The target is a Nudix hydrolase domain-containing protein from Actinomycetes. Its site is a set of strands bearing aromatic and charged side chains, bordered by loops.

Target sequence: MNALPLREAARAVVLDAHQRVLLLCYEESDGFWATPGGSLEPGEDHLAALLRELGEELGIEERDVELGAQLAERSSKHAVGGHEVCQVERYYLARFAPEDIDTSHASQSDNIRCYRWWTLHELQTTHATIYPVGLGDLITSILSSGPPRRPVVLG

We start from a helical minibinder of 87 residues: SIAEKYAKEFVERIKAGEDPNEVFNELKGKMTEGEYKQFKMVAKELIHGDKEARKIILEARKAGNPKYSEEFKEFLEEVKEYLYLMR

Computed backbone of the complex, before any changes:
């Protein structure tokens, strides 16, 4: 019995000095907000993929990004190219100044409509769809107790 | 396969203006459980690759018609999550 092909992604929980989290907005109608990042390319490790995605999505230079610990992971199964894959996503703490975002230098803009810094209160009260599920609880934990010793498994 | 044929039919009919809930339930009724599972997988892939289909499906979810079947409501949520996972 063969194991399912693995598809990997790296995503960032970007916190600023005011304890807000950066989310990107996707799709024009009934869309969603999600942490920056995306799938790994062949030969990349997770941190390389994350820095590449931040540059593509937000135009931010690698030297301006402070990468931290892996905070969480999430696994799911879904179809890609007509066959089922196991997708594993790793979530990393990241920091950079809001001023370092430069969308004029971003190279990936297909279905990203905007970005926004969200307060924890906004996350807890919004009716908008936020990915990953459980992000608000994760951020609450980080702010109260710091990054976890072991990555949290998200549902 | 039958699932692939119906997934293509589903997308074509909703783009032609038919009610997504009605088309979904009609086609589901013509499939075995195994075919239905494959149908949903193929349909999500087709919707992901089709901007007009994505708009129709996301607008259907936003409308939230109380007469939607539970299976169709579940499918709408599966599509949205699939769009997230594929980025």
């Amino acid at each position: 019995m063969n194991a399912l092909p693995l598809r990997e992604a790296a995503r960032a929980v970007v916190l600023d000095a005011h304890q807000r989290v950066l989310l990107l907005c996707y799709e024009e109608s009934d869309g969603f907000w999600a942490t920056p990042g995306g799938s790994l390319e062949p030969g990349e490790d997770h941190l390389a993929a994350l820095l590449r995605e931040l540059g593509e999505e937000l135009g931010i230079e690698e030297r301006d990004v402070e990468l931290g610990a892996q905070l969480a992971e999430r696994s799911s199964k879904h179809a890609v190219g007509g066959h089922e894959v196991c997708q594993v996503e790793r979530y990393y703490l990241a920091r950079f100044a809001p001023e370092d975002i430069d969308t004029s230098h971003a190279s990936q803009s297909d279905n990203i409509r905007c970005y926004r810094w969200w307060t924890l209160h906004e996350l807890q009260t919004t009716h908008a769809t936020i990915y990953p599920v459980g992000l608000g609880d994760l951020i609450t934990s980080i702010l109260s107790s710091g990054p976890p010793r072991r990555p949290v498994v998200l549902g | 396969s039958i699932a692939e044929k119906y997934a293509k039919e589903f997308v074509e009919r909703i783009k032609a203006g038919e009610d997504p809930n009605e088309v979904f339930n009609e086609l589901k009724g013509k499939m075995t459980e195994g075919e239905y599972k494959q149908f949903k997988m193929v349909a999500k892939e087709l919707i992901h690759g089709d901007k007009e289909a994505r708009k129709i499906i996301l607008e259907a979810r936003k409308a939230g018609n109380p007469k939607y079947s539970e299976e169709f409501k579940e499918f709408l949520e599966e599509v949205k999550e699939y769009l997230y996972l594929m980025r």

None of these binders has been made or tested; structures and outcomes alike are predictions.

Initially, the binder's fifth helix and terminal Arg87 lie against the strands. Its fourth helix meets the target's acidic loop around Asp30, and its third meets the target around Ala79. Each variant is built on, and compared with, the best design so far, the incumbent.

We begin with Glu59Gln, and the bottom line is predicted binding about unchanged. Either side chain only grazes target Ser29, so the charge probably matters little here. The starting design stays.

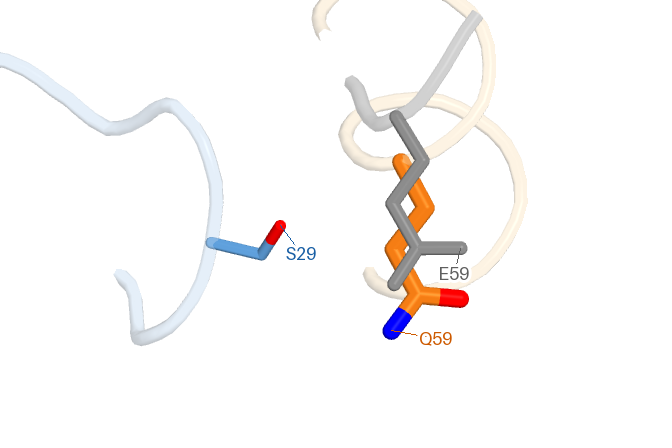
Glu59Gln beside target Ser29, with the old side chain gray, the new one orange and the target blue. Dashes in these pictures mark polar contacts in a single prediction; only those that persist from model to model count as bonds in the text.

For Leu58Arg/Tyr84Ile/Met86Tyr, the computed binding call is a loss. Binder Tyr84 normally rests against target Arg11, Phe32, Ala34 and Tyr131 and hydrogen-bonds to Glu89 and Tyr91. Isoleucine has neither ring nor hydroxyl, but the variant cannot be placed reliably, and any of the changes could be responsible.

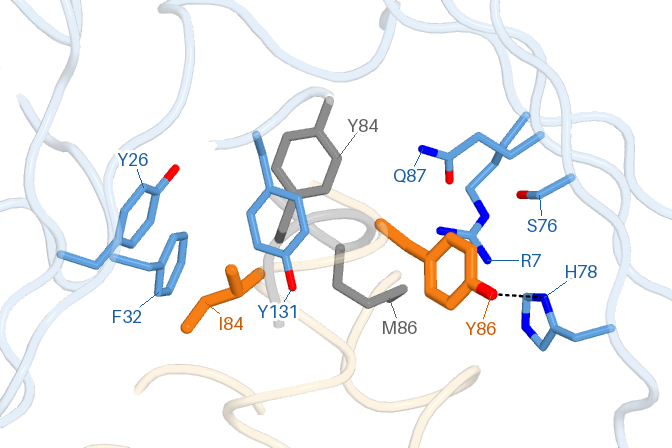
Tyr84Ile/Met86Tyr with target Arg7, Phe32, His78 and Tyr131.

The binder with Leu58Ala/Glu81Gln/Arg87Asp is expected to bind less avidly than the incumbent. Glutamine cannot keep binder Glu81's salt bridge to target Arg74, and aspartate is poorly suited to replace Arg87's hydrogen bonds to the target backbone at Thr35 and Gly37. With no dependable structure, both explanations are inferences.

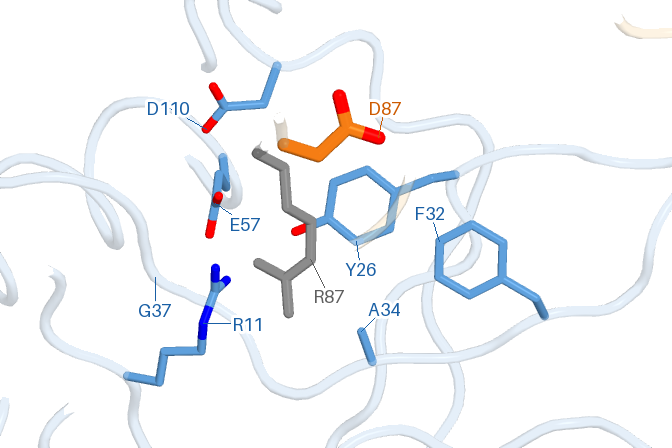
Arg87Asp with target Arg11, Tyr26 and Gly37.

Per the model, binding after Leu58His moves neither up nor down. Leucine leans on target Glu27, whereas histidine meets target Asp30, and binder Lys80 loses its hold on that aspartate. The loop seems to tolerate this exchange of partners.

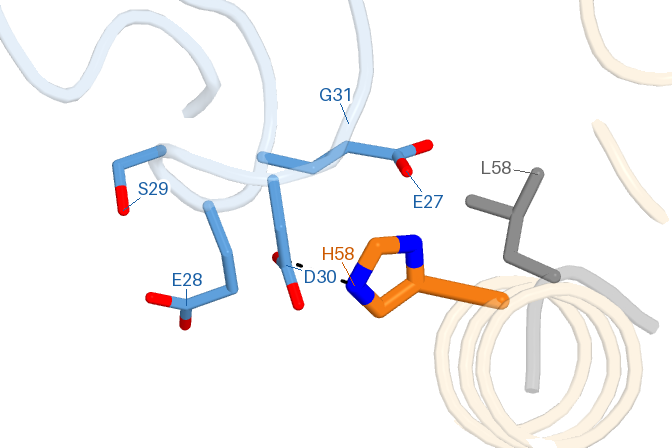
Leu58His beside the target loop from Glu27 to Gly31.

The predicted effect of Glu81Asp/Tyr84Ala/Arg87Tyr is that binding gets much weaker. These changes shorten the acid that reaches target Arg74, remove the ring lying against target Phe32, and replace the arginine that bonds to the target backbone. No trustworthy arrangement emerges, and we cannot divide the blame.

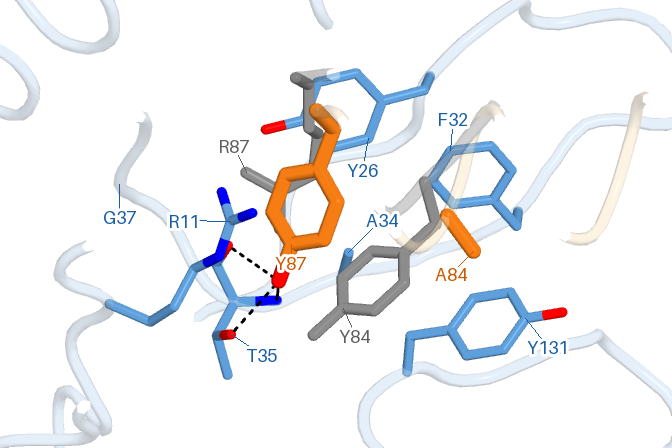
Tyr84Ala/Arg87Tyr with target Arg11, Tyr26, Phe32 and Tyr131.

The bottom line on Lys62Glu is that modelled binding is essentially unaffected. Glutamate still touches target Asp30, as lysine does, and adds a hydrogen bond through its own backbone. An acid beside an acid might be costly, but charge apparently counts for little at this position.

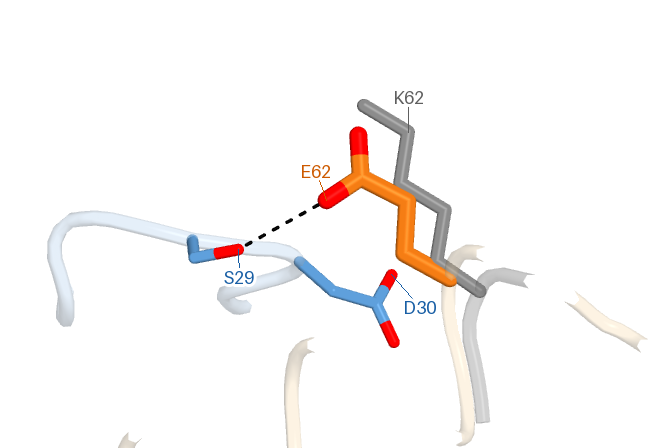
Lys62Glu beside target Ser29 and Asp30.

With Lys62Arg/Leu85Ile/Met86Phe, the call is a loss of predicted binding. In the incumbent, the backbones of Leu85 and Met86 hydrogen-bond to target Arg7, while their side chains meet target His78 and Val80, respectively. Altered branching and extra bulk might disturb that fit, though the variant's placement is too uncertain to tell.

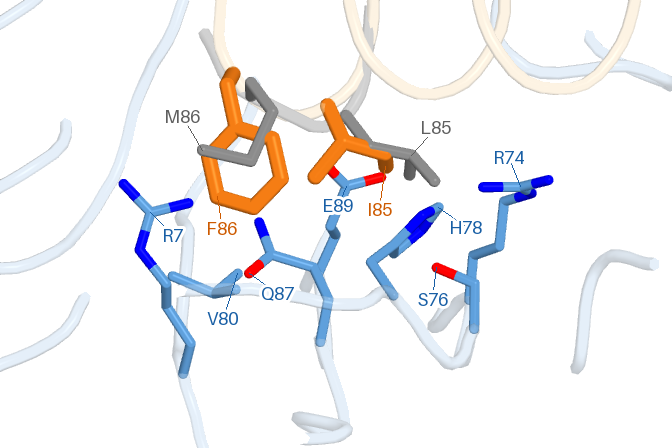
Leu85Ile/Met86Phe with target Arg7, His78, Val80 and Gln87.

A binder carrying Gly49Ala/Glu81Asp/Tyr84Arg should, by prediction, bind far less avidly than the incumbent. Binder Gly49 has no lasting target contact. The shorter acid may struggle to reach target Arg74, and the new arginine would bring positive charge near target Arg11. There is no reliable bound structure to confirm either idea.

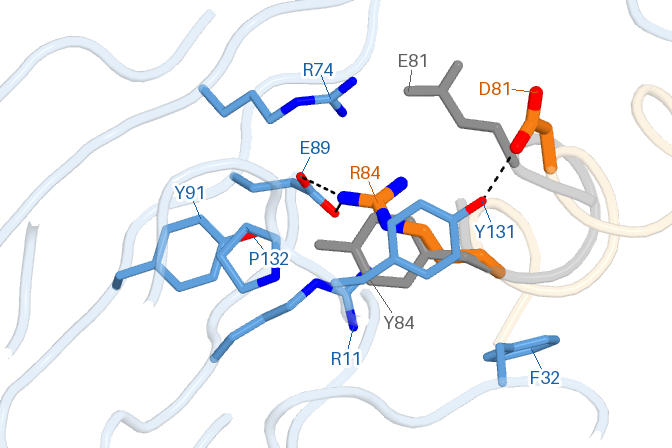
Glu81Asp/Tyr84Arg with target Arg11, Arg74, Glu89 and Tyr131.

After Leu58Arg alone, modelled binding stays about level. Like histidine, arginine trades target Glu27 for Asp30, and binder Lys80 gives up some loop contacts. This suggests that the earlier loss involving Leu58Arg owes more to the accompanying changes at binder positions 84 and 86.

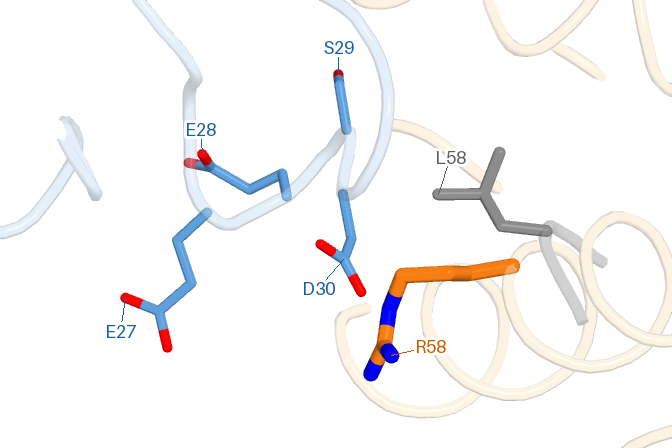
Leu58Arg beside target Glu27, Glu28, Ser29 and Asp30.

The expected effect of Tyr84His is that binding gets much stronger, and this variant becomes the incumbent. Histidine stays against target Phe32 and Tyr131 but gives up tyrosine's hydrogen bonds to target Glu89 and Tyr91. The contacts alone do not explain the gain. Perhaps a smaller polar ring fits this partly charged pocket more comfortably while preserving aromatic packing.

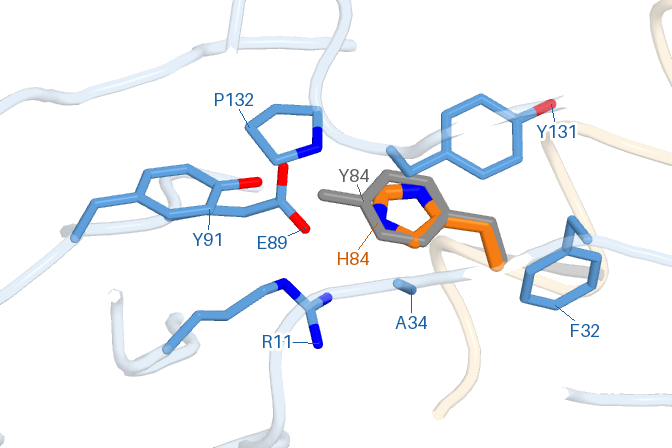
Tyr84His with target Phe32, Glu89, Tyr91 and Tyr131.

For Glu59Asp/Lys73Arg/Lys80Thr, the bottom line is improved predicted binding, and all three changes carry forward. Binder Asp59 now hydrogen-bonds to target Ser29. Binder Thr80 exchanges lysine's bonds to target Asp30, Gly31 and Thr129 for packing against Phe32 and Tyr131. Binder Arg61 leaves its salt bridge with target Asp30 and takes over hydrogen bonds to Gly31 and Thr129, while binder position 73 stays out of steady contact. The reorganization may help, but no single change can claim the credit.

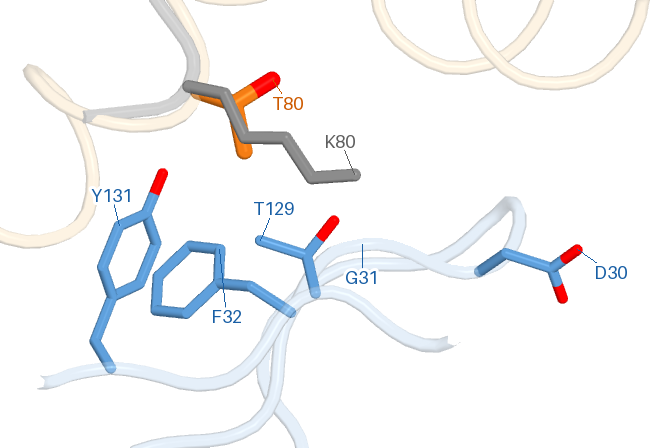
Lys80Thr with target Asp30, Phe32, Thr129 and Tyr131.

The computed binding call for Leu58Phe/Lys62Tyr/Leu85Lys is a large loss. The binder shifts, with both new rings reaching target Asn111 and Lys85 meeting target Phe32. Leucine's contact with target His78 and its backbone bonds to Arg7 and Gln87 disappear, as do binder Glu45's bonds to target Gly81 and Gly82. The new contacts apparently fail to compensate.

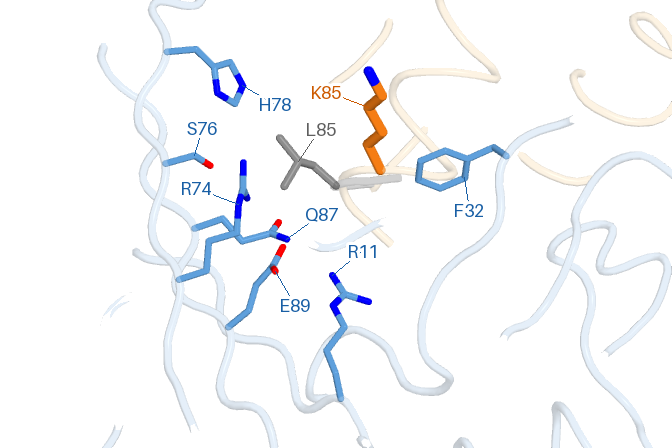
Leu85Lys with target Phe32, His78 and Gln87.

With Leu58Ile/Leu85Gln/Arg87Met, the binder is expected to bind far less avidly than the incumbent. Its Gln85 still touches target His78 and adds a hydrogen bond to Ser76. Its Met87 keeps packing but loses arginine's hydrogen bonds to target Tyr26, Thr35, Gly37 and Ser39. Binder Ile58 moves off target Glu27, and binder Asp59 releases target Ser29, so the cost may be spread across both regions.

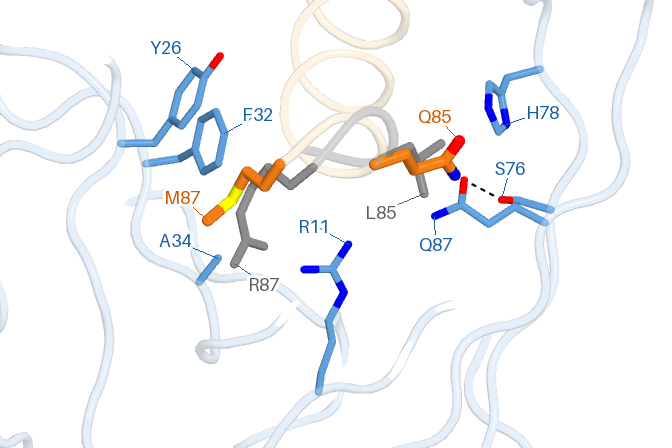
Leu85Gln/Arg87Met with target Tyr26, Phe32, Ser76 and His78.

Per the model, binding after Glu45Gly/Arg61Tyr/His84Gln moves sharply downward. These changes remove the glutamate that grips the target backbone from Val80 to Gly82, the arginine that bonds to target Gly31 and Thr129, and the ring against target Phe32 and Tyr131. Each could matter, and the variant finds no convincing position on the target.

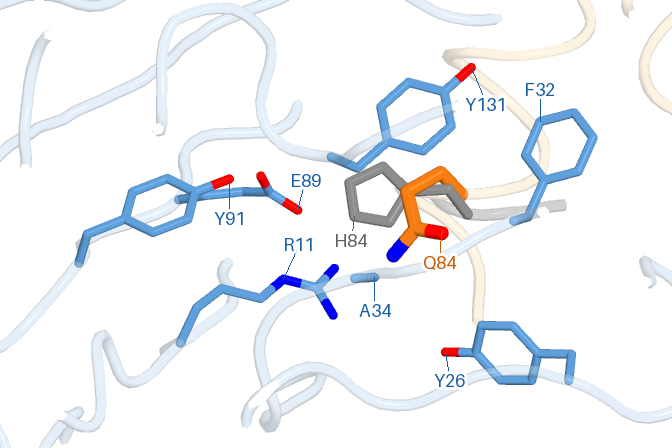
His84Gln with target Arg11, Phe32 and Tyr131.

The predicted effect of Ile2Ala is much weaker binding. Neither residue at this first-helix position steadily touches the target, yet binder Arg61 loses its bond to target Gly31, and binder Lys62 leaves target Ser29 and Asp30. Isoleucine may support the fold that positions the fourth helix, although the contacts cannot establish that.

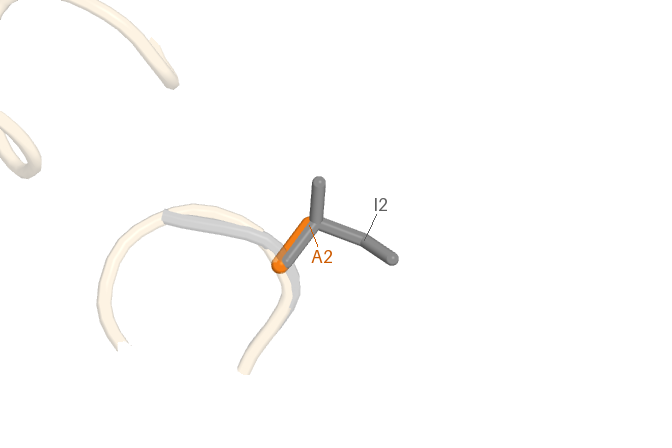
Ile2Ala, with the old binder laid onto the new pose and no target residue near enough to draw.

The bottom line on Pro20Ala/Leu76Met/Arg87Thr is improved binding in the model, and the changes are kept. Binder positions 20 and 76 make no steady target contact before or after. Binder Thr87 gives up arginine's hydrogen bonds but still lies against target Tyr26 and Phe32. It now hydrogen-bonds to target Arg11, as does the backbone of binder His84, while binder Met86 loses its backbone bond to target Arg7. Replacing a like charge beside Arg11 with a bonding partner plausibly helps. Methionine removes that charge too, without making the bond, though neither variant isolates this position.

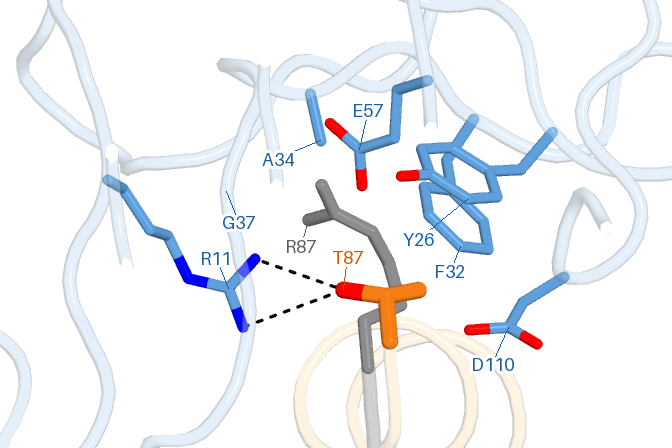
Arg87Thr with target Arg11, Tyr26 and Phe32.

That variant is the best overall, predicted to bind far better than the start. It carries Pro20Ala/Glu59Asp/Lys73Arg/Leu76Met/Lys80Thr/Tyr84His/Arg87Thr, and its interface is modelled with confidence.

Final sequence: SIAEKYAKEFVERIKAGEDANEVFNELKGKMTEGEYKQFKMVAKELIHGDKEARKIILDARKAGNPKYSEEFREFMEEVTEYLHLMT

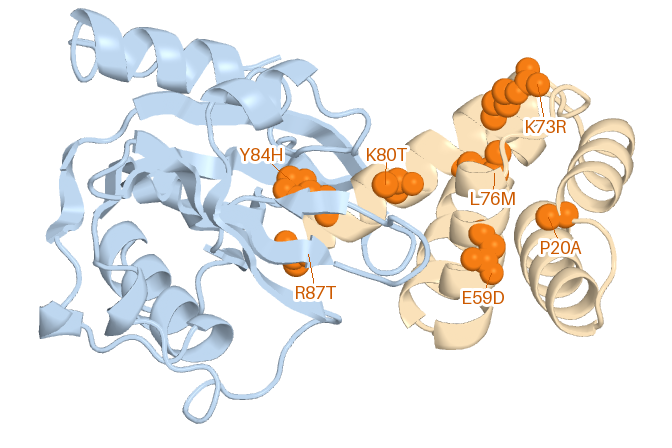
The final complex, with the target pale blue, the binder pale orange and side chains that differ from the start as orange spheres.

So what does this target want? The predictions most clearly favor a compact polar ring, histidine, at binder position 84, against target Phe32 and Tyr131. On evidence from combined changes, they also favor threonine at 80 beside those same rings, glutamate at 81 to reach target Arg74, leucine at 85 against target His78, methionine at 86 against target Val80, and a small hydrogen-bonding residue at 87 beside target Arg11.

Around that core, the favored binder holds the target's loops through polar side chains at Glu45, Arg54, Asp59 and Arg61, while its positions 58 and 62 tolerate the single changes tried. The predictions disfavor combinations that remove the ring at 84, shorten or neutralize the acid at 81, or replace the leucine at 85. They also warn against trimming binder Ile2, even though it lies outside the interface.